# Shaping a nanobody against a HigA antitoxin

The starting design was a nanobody of 120 residues that had no well-defined seat on its target, a HigA-family addiction module antidote protein from Bacteroidales.

Target sequence: MNELTAYIPTHPGAVIKEELEYRQISQKKFAELVSMPYSMLNEILNGKRPVSAEFALSVEAALGISADLLGRMQTRYNFTLARKDQKTLARLDAIRNICASLL

Starting nanobody: QVQLQESGGGSVQAGGSLRLSCVASGSTSPPEQTDWYRQAPGKQRELVAGIIGRAYKKYGDFVKGRFTISRDNAKNTVYLQMDSLKPEDTAVYYCAADYRTPSGSIATYWGHGTQVTVSS

The two are predicted to dock like this:
Amino acid sequence: MNELTAYIPTHPGAVIKEELEYRQISQKKFAELVSMPYSMLNEILNGKRPVSAEFALSVEAALGISADLLGRMQTRYNFTLARKDQKTLARLDAIRNICASLL
Amino acid sequence: QVQLQESGGGSVQAGGSLRLSCVASGSTSPPEQTDWYRQAPGKQRELVAGIIGRAYKKYGDFVKGRFTISRDNAKNTVYLQMDSLKPEDTAVYYCAADYRTPSGSIATYWGHGTQVTVSS
């Protein structure tokens, strides 16, 4: 395996998922507690949907995990993935080429 | 003000084990997150392990199951158990911890580092 593989940041949903498992709270029960459809919660906890500010505050109220921490984690996750995305990299190169005279 | 003190570093031969400790003082609550980083001469600092919230643990890819992070809240201490050490693990190891401030923000504190040397 290539020893130079880039680090993949943790999606904040994974932290929430582990906390629920630690407390033995089912995802279905937690979805009811925060008034969220189960499928939407499952997507968040599996890293397929972002943690919004409103959801982060609900998690803080329910579980005590800092909403600020969850928000910072989501931002880092989003940028790390975006910086590795090939369509994004190509578009950024095109922007740089067009805007080079502005620098 | 939170202060972090690393200990448990030292010299060991390849294949050996060390247990690092990061003891926090100056706080009445556990941190939101604690990470171990390392920096070898001439290299950039890299994440070794982290514990987020109560139960979530993460490890750098190079760890490959050799290190285990754990926490003892009664002692305000986070541990890094390092097994099967290699010369490549030689570095200064730092702990960093994120605490909730009275305003609800997050503040990050760093220890001063502990040297780990693994000889072949």
């Amino acid at each position: 395996m290539n020893e130079l593989t880039a680090y993949i940041p943790t999606h904040p949903g994974a932290v929430i998922k582990e906390e629920l498992e630690y407390r033995q709270i089912s995802q279905k029960k937690f979805a009811e507690l925060v008034s969220m459809p189960y499928s939407m919660l499952n997507e968040i906890l599996n890293g397929k949907r972002p943690v919004s500010a409103e959801f982060a505050l609900s998690v803080e109220a329910a579980l005590g995990i800092s909403a600020d921490l969850l928000g910072r984690m989501q931002t880092r996750y989003n940028f790390t993935l975006a910086r590795k995305d090939q369509k994004t990299l190509a578009r950024l190169d095109a922007i740089r080429n067009i805007c080079a005279s502005l620098l | 003000q939170v202060q972090l003190q690393e200990s448990g570093g030292g010299s060991v031969q390849a294949g050996g084990s060390l247990r690092l400790s990061c003891v926090a003082s100056g706080s009445t609550s556990p941190p939101e997150q604690t990470d171990w980083y390392r920096q070898a001469p001439g290299k950039q600092r890299e994440l070794v392990a982290g514990i987020i919230g109560r139960a979530y643990k993460k490890y750098g890819d190079f760890v490959k199951g050799r290190f285990t992070i754990s926490r003892d809240n009664a002692k305000n201490t986070v541990y890094l158990q390092m097994d099967s050490l290699k010369p490549e693990d030689t570095a200064v190891y730092y702990c960093a911890a994120d605490y909730r401030t009275p305003s609800g923000s997050i503040a990050t504190y760093w220890g001063h580092g502990t040297q780990v040397t693994v000889s072949s």

Every structure and binding outcome here is a prediction, with no experimental measurement behind it. Residues are numbered sequentially along each chain, not by an antibody scheme. All substitutions were in the nanobody, and each design was built from the running best and compared with it.

## CDR2 and the edge of CDR3

The first design carried Arg54Ser in CDR2, where the uncertain starting placement left the arginine without assignable partners. It was predicted to improve binding and became the running best. Ser54 hydrogen-bonded to target Glu19 through both backbone and side chain, and rested against target Tyr22. A short polar residue probably let the loop approach this helix more easily than a long, positive one.

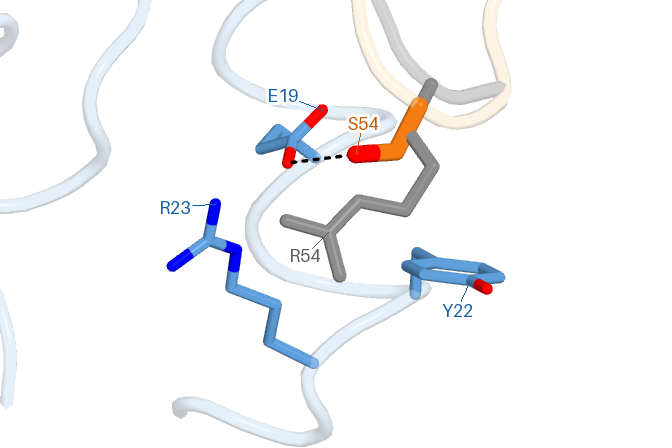
Arg54Ser beside target Glu19, Tyr22 and Arg23, with the old side chain gray, the new one orange and target residues blue. Throughout, dashed lines are the polar contacts of just the one model drawn; the text follows the consensus of the predictions, so the two can differ.

Gly104Arg replaced a CDR3 glycine that only grazed target Asp68. The design underperformed in silico and was set aside. It had no reliable placement, so no contacts were available to explain the loss.

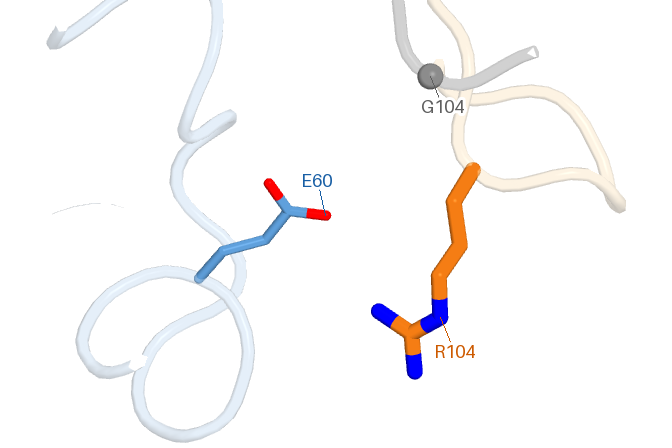
Gly104Arg, shown with target Glu60.

Ala55Val enlarged a CDR2 residue that lay against target Tyr22. This was predicted to impair binding severely, and the complex became ill-defined. The space beside the aromatic ring may have suited a methyl group but not valine's branched side chain.

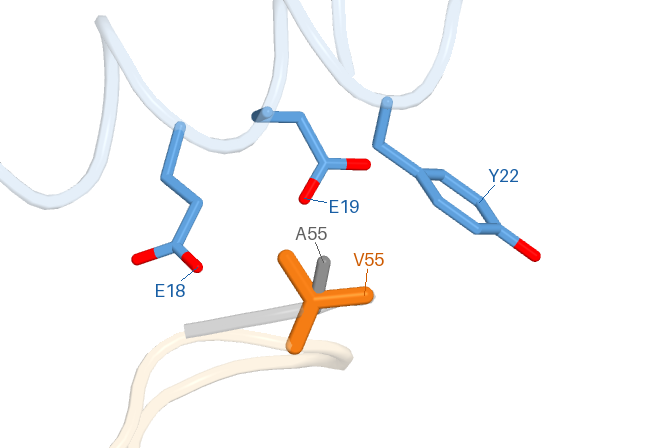
Ala55Val near target Glu18, Glu19 and Tyr22.

Ala55Pro+Ile106Phe changed the same alanine along with a CDR3 isoleucine, which leaned on target Asp68 and Arg72 and made backbone hydrogen bonds to them. The pair was predicted to be very harmful, leaving no settled orientation. Either proline's constrained backbone or phenylalanine's bulk could have been responsible.

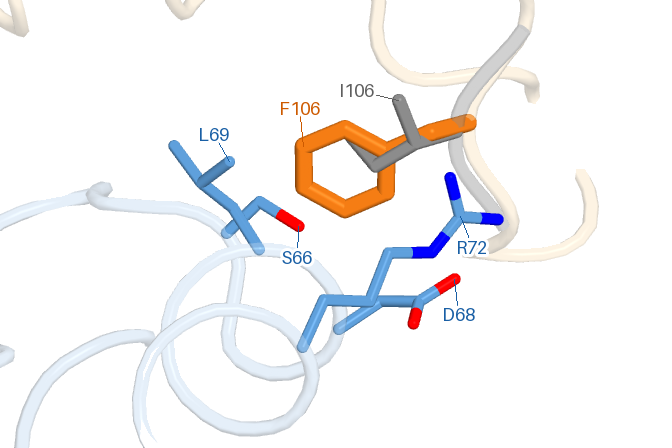
Ile106Phe overlaid on the earlier pose, with target Ser66, Asp68, Leu69 and Arg72.

Gln33Glu+Ser54Gly altered a CDR1 glutamine touching target Leu69 and the serine bonded to target Glu19. The design underperformed badly in silico and could not be placed with confidence. It put a charge near a hydrophobic side chain and removed the serine hydroxyl, both plausible costs.

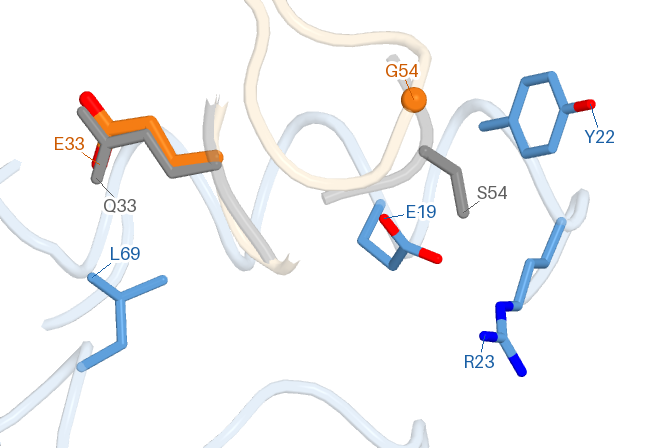
Gln33Glu+Ser54Gly overlaid on the earlier pose, with target Glu19, Tyr22, Arg23 and Leu69.

Ala55Pro then appeared alone, again at the contact with target Tyr22. It was predicted to diminish binding sharply, with no dependable arrangement of the complex. Proline was therefore enough to do the damage without Phe106. Together with the valine result, this suggested that position 55 needed a small residue with an ordinary backbone.

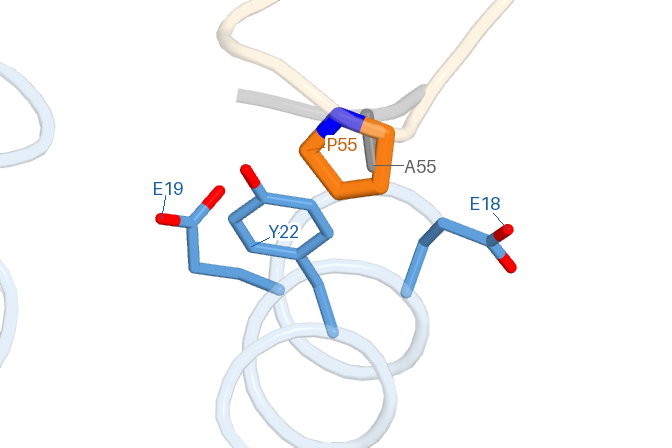
Ala55Pro overlaid on the earlier pose, with target Glu18, Glu19 and Tyr22.

Ile52Pro+Gly53Asp+Asp98Glu replaced an isoleucine nestled against target Val15 and Met73, a glycine skimming target Glu19, and an aspartate just reaching target Leu69. The combination was predicted to be very harmful, and the nanobody lost its defined position. Proline may have distorted CDR2, or Asp53 may have repelled target Glu19, but the individual effects could not be separated.

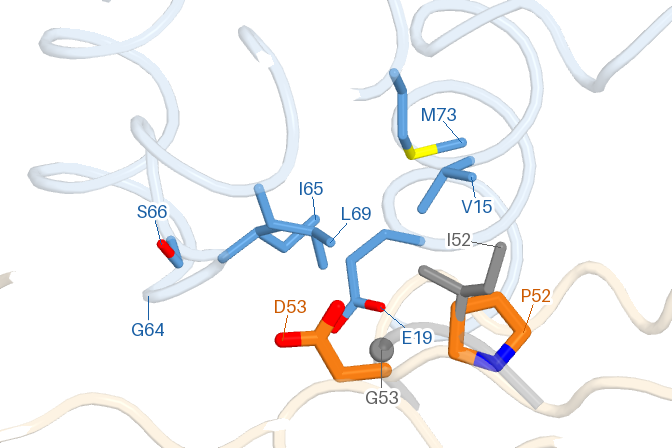
Ile52Pro+Gly53Asp overlaid on the earlier pose, with target residues including Val15, Glu19, Ile65 and Met73.

## CDR3 and the target surface from Glu60 to Arg72

Arg100Ile removed an arginine that formed a salt bridge with target Glu60, hydrogen-bonded to the backbone of target Gly64 and lay along target Ser66. It was predicted to impair binding greatly, and no clear pose emerged. Short, branched isoleucine probably gave up the polar contacts without having the reach to cover that surface in another way.

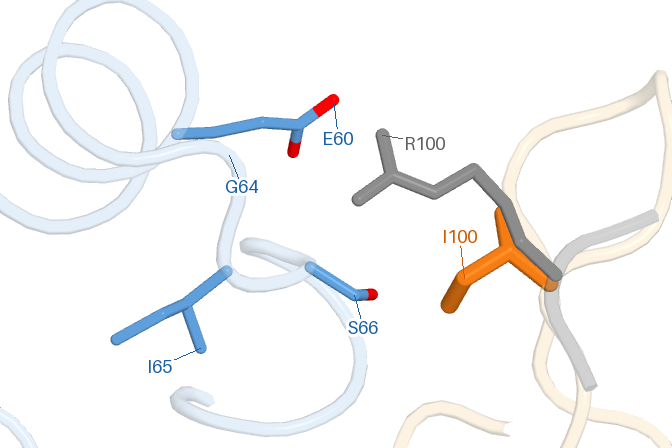
Arg100Ile overlaid on the earlier pose, with target Glu60, Gly64, Ile65 and Ser66.

Asp98Val+Thr108Asp changed the aspartate at the edge of target Leu69 and a threonine with no lasting target contact. The pair was predicted to boost binding strongly and joined Ser54 in the running best. Asp108 formed a salt bridge with target Arg72, while Val98 lightly touched target Leu69 and Arg72. Nearby, nanobody Ser105 gained a hydrogen bond to target Asp68, and nanobody Ile106 lost its backbone bond to target Arg72. In effect, a negative charge had moved from beside a leucine to a site where it could pair with an arginine. Either half of that move may have helped.

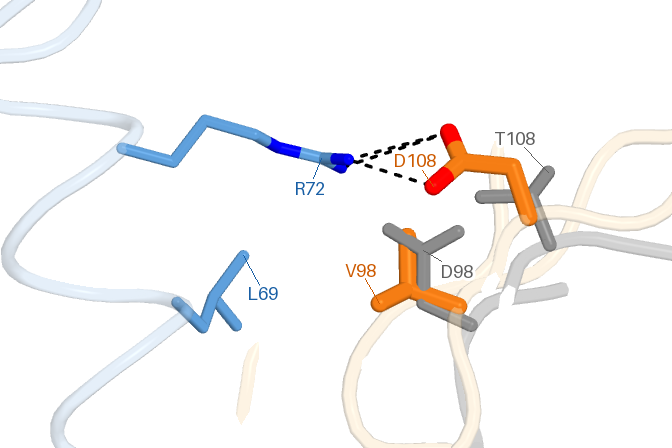
Asp98Val+Thr108Asp with target Leu69 and Arg72.

Asp108Pro replaced the aspartate now paired with target Arg72. The design underperformed by a wide margin in silico. The nanobody adopted a different pose, with Pro108 against target Tyr7. The salt bridge had probably helped fix the orientation, although proline's effect on the backbone could also have mattered.

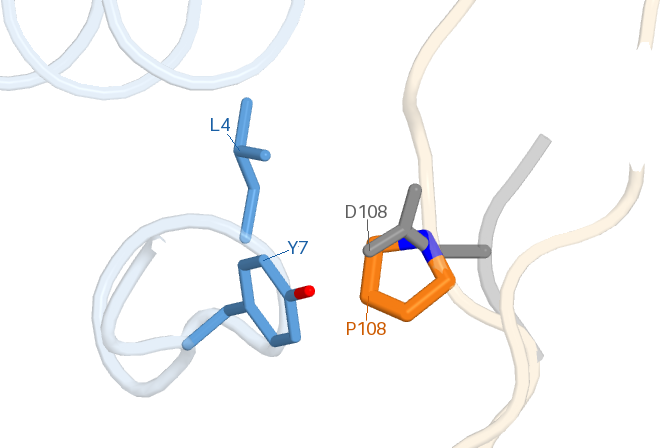
Asp108Pro with target Leu4 and Tyr7, the old binder overlaid on the new pose.

Val98Asn+Arg100His exchanged the valine bordering target Leu69 and Arg72, and the arginine spanning target Glu60, Gly64 and Ser66. It was predicted to diminish binding greatly. Asn98 found no steady partner, and His100 hydrogen-bonded to target Asp68 in a shifted pose. Nanobody Glu32 traded its bond to target Ser66 for a salt bridge with target Arg72, while nanobody Ser105 and Ile106 lost contacts with target Asp68. The new interactions apparently did not repay those surrendered.

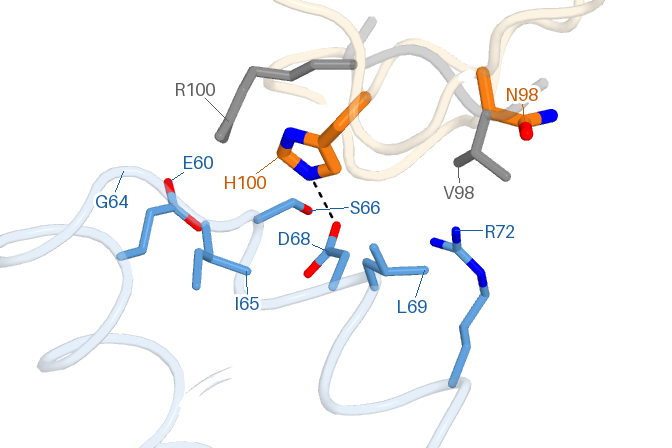
Val98Asn+Arg100His with target residues including Glu60, Ser66, Asp68 and Arg72.

## Packing surfaces and their rim

Ile52Leu+Ile106His altered the isoleucine against target Val15 and Met73 and the one now covering target Asp68, Leu69 and Arg72. This was predicted to be highly harmful, and the placement became uncertain. Polar histidine may have been a poor cover for target Leu69, though even leucine's different branching at position 52 could have spoiled a close fit.

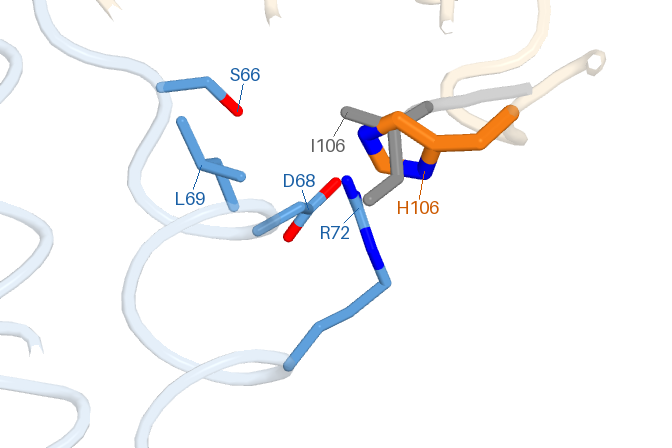
Ile106His with target Ser66, Asp68, Leu69 and Arg72.

Tyr56Asn+Arg100Asn replaced a CDR2 tyrosine spread across target Thr10, Ala14, Val15 and Glu18, together with the arginine paired with target Glu60. The design was predicted to impair binding severely and had no convincing pose. Asparagine was probably too small to stand in for the broad ring, the long chain, or both.

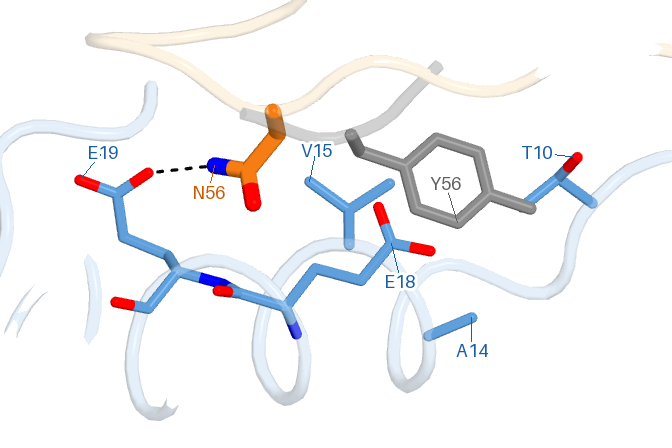
Tyr56Asn with target Thr10, Ala14, Val15, Glu18 and Glu19.

Gly104Arg returned on the newer running best, where the glycine still just brushed target Asp68. This time it was predicted to be harmless, though no real gain, and glycine was kept. Arg104 made the same marginal contact. Perhaps the better-anchored CDR3 could now tolerate it, a reminder that a substitution's effect can depend on the surrounding sequence.

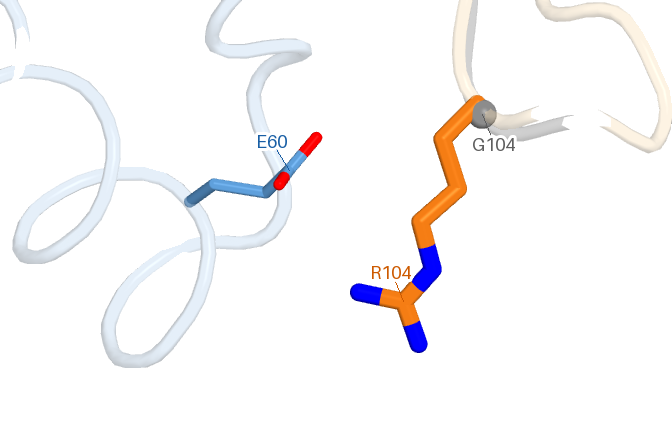
Gly104Arg, shown with target Glu60.

Glu32Phe+Tyr56Ile changed the CDR1 glutamate hydrogen-bonded to the backbone of target Ser66, and the tyrosine lying over target Ala14 and Val15. The pair underperformed heavily in silico, with no trustworthy placement. Phenylalanine's side chain could not make that bond, and isoleucine lacked the ring's flat surface, so either could have accounted for the loss.

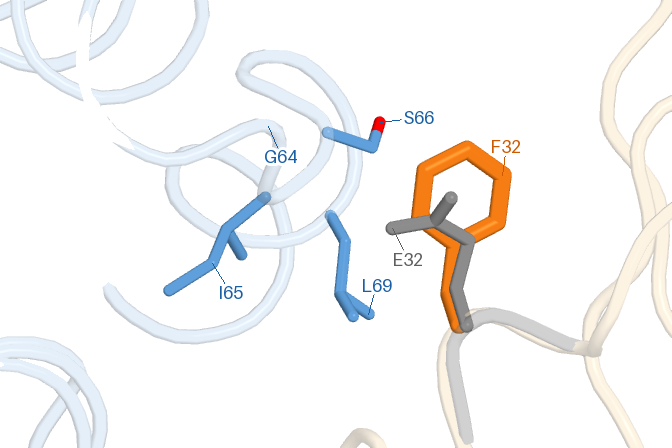
Glu32Phe overlaid on the earlier pose, with target Gly64, Ile65, Ser66 and Leu69.

## Around target Leu69 and the neighboring loop

Val98Ser put a hydroxyl where valine had made glancing contact with target Leu69 and Arg72. It was predicted to diminish binding. Ser98 hydrogen-bonded to target Arg72, but nanobody Ser105 lost its bond to target Asp68. A nonpolar side chain seemed to suit this spot better, despite making little direct contact.

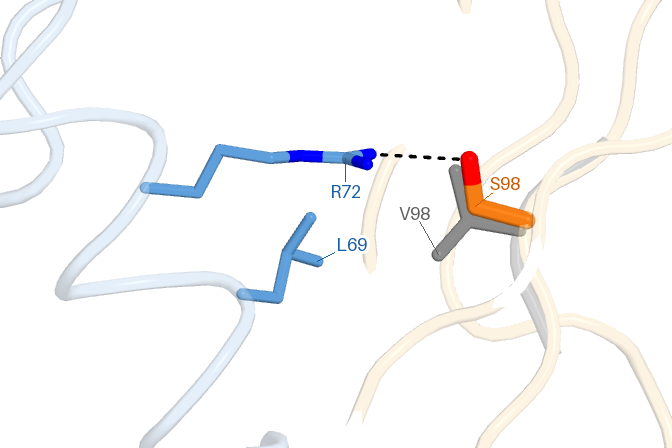
Val98Ser with target Leu69 and Arg72.

Gln33Asn+Ser54Lys+Gly104Tyr changed the serine bonded to target Glu19, plus a glutamine and a glycine on the fringes of target Leu69 and Asp68, respectively. The design underperformed in silico. Asn33 and Tyr104 stayed peripheral, and nanobody Ala55 gained contact with target Glu18. Lys54 kept the backbone bond to target Glu19 but lost the side-chain bond and brought its positive charge close to target Arg23. Repulsion there would also fit the earlier preference for serine over arginine, although lysine was not tested alone.

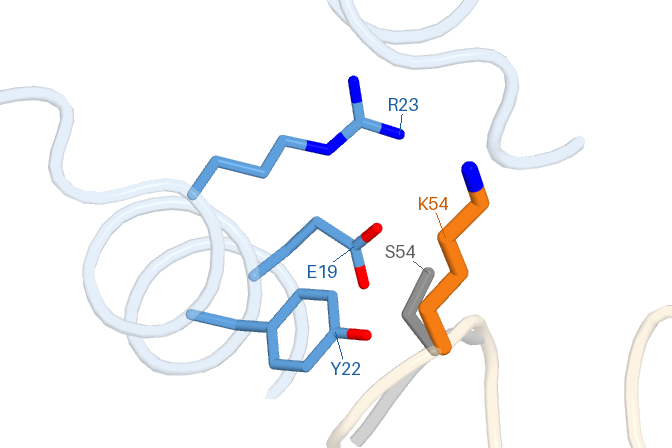
Ser54Lys with target Glu19, Tyr22 and Arg23.

Val98Glu placed an acid at the valine's site beside target Leu69 and Arg72. It was predicted to be very harmful, even though Glu98 formed a salt bridge with target Arg72. The contacts alone did not explain this. Stripping water from a charge beside leucine, or crowding the negative charge of nanobody Asp108, may have cost more than the bridge returned.

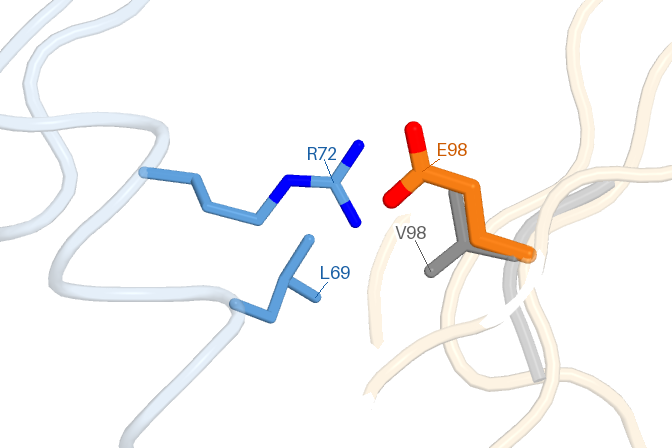
Val98Glu with target Leu69 and Arg72.

Glu32Gln+Gly53Ala+Arg100Met touched every CDR, replacing the glutamate bonded to target Ser66, the glycine near target Glu19 and the arginine linked to target Glu60 and Gly64. It was predicted to be helpful and became the running best. Gln32 hydrogen-bonded to the backbones of target Gly64 and Ser66, and both it and Ala53 settled against target Ile65. Met100 lay along target Glu60 and Ser66, while nanobody Ile52 lost contact with target Met73. Glutamine can donate hydrogen bonds as well as accept them, so it may have taken over arginine's role at target Gly64 while flexible methionine preserved the packing. No single substitution could be credited, but the salt bridge to target Glu60 was dispensable in this combination.

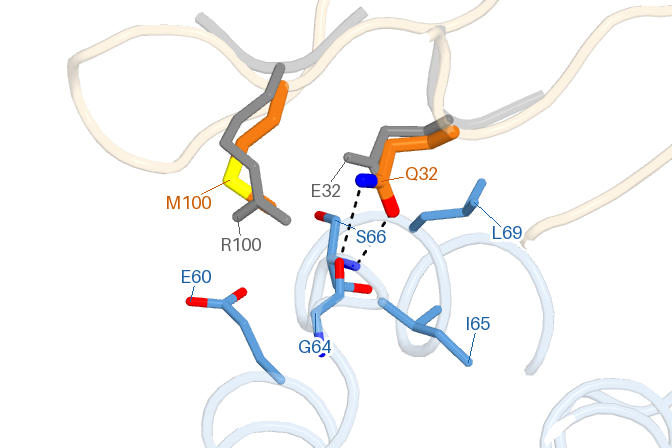
Glu32Gln+Arg100Met with target Glu60, Gly64, Ile65, Ser66 and Leu69.

## The interface as a whole

The best design overall carried Glu32Gln+Gly53Ala+Arg54Ser+Asp98Val+Arg100Met+Thr108Asp. It far outperformed the starting nanobody in silico and had a confidently predicted interface, which included a framework contact between nanobody Leu47 and target Tyr7.

Final nanobody: QVQLQESGGGSVQAGGSLRLSCVASGSTSPPQQTDWYRQAPGKQRELVAGIIASAYKKYGDFVKGRFTISRDNAKNTVYLQMDSLKPEDTAVYYCAAVYMTPSGSIADYWGHGTQVTVSS

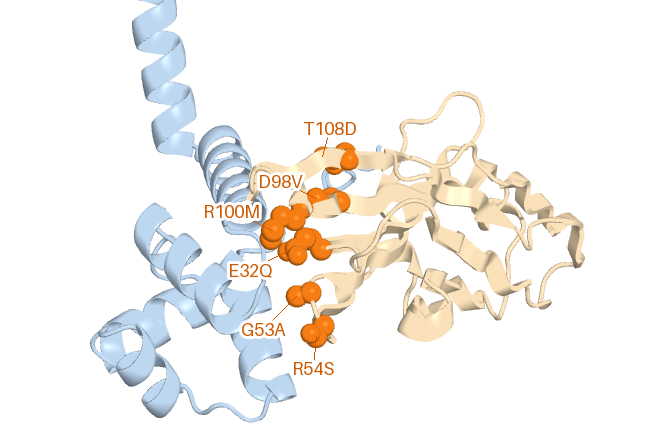
The whole final complex, with the target pale blue, the binder pale orange and side chains that differ from the start as orange spheres.

Along the target helix bearing Val15, Glu19 and Tyr22, the predictions favored a close-fitting CDR2: a small hydrogen-bonding serine at 54 and alanine at 55, flanked by hydrophobic Ile52 and aromatic Tyr56, although those flanking residues were only changed alongside others. At the target's Gly64 to Ser66 loop, they favored a combination of a neutral amide at nanobody position 32, a methyl group at 53 and a long, flexible chain at 100. Against target Asp68, Leu69 and Arg72, the preferred CDR3 offered a hydrogen bond from Ser105, nonpolar side chains at 98 and 106, and an acid at 108.

The predictions disfavored valine at 55, proline at 55 or 108, isoleucine at 100, long positive side chains at 54, and polar or acidic ones at 98. An added hydrogen bond or salt bridge was not enough by itself: target Arg72 could pair with an acid at either 98 or 108, but the favored design kept the charge at 108 and left 98 nonpolar.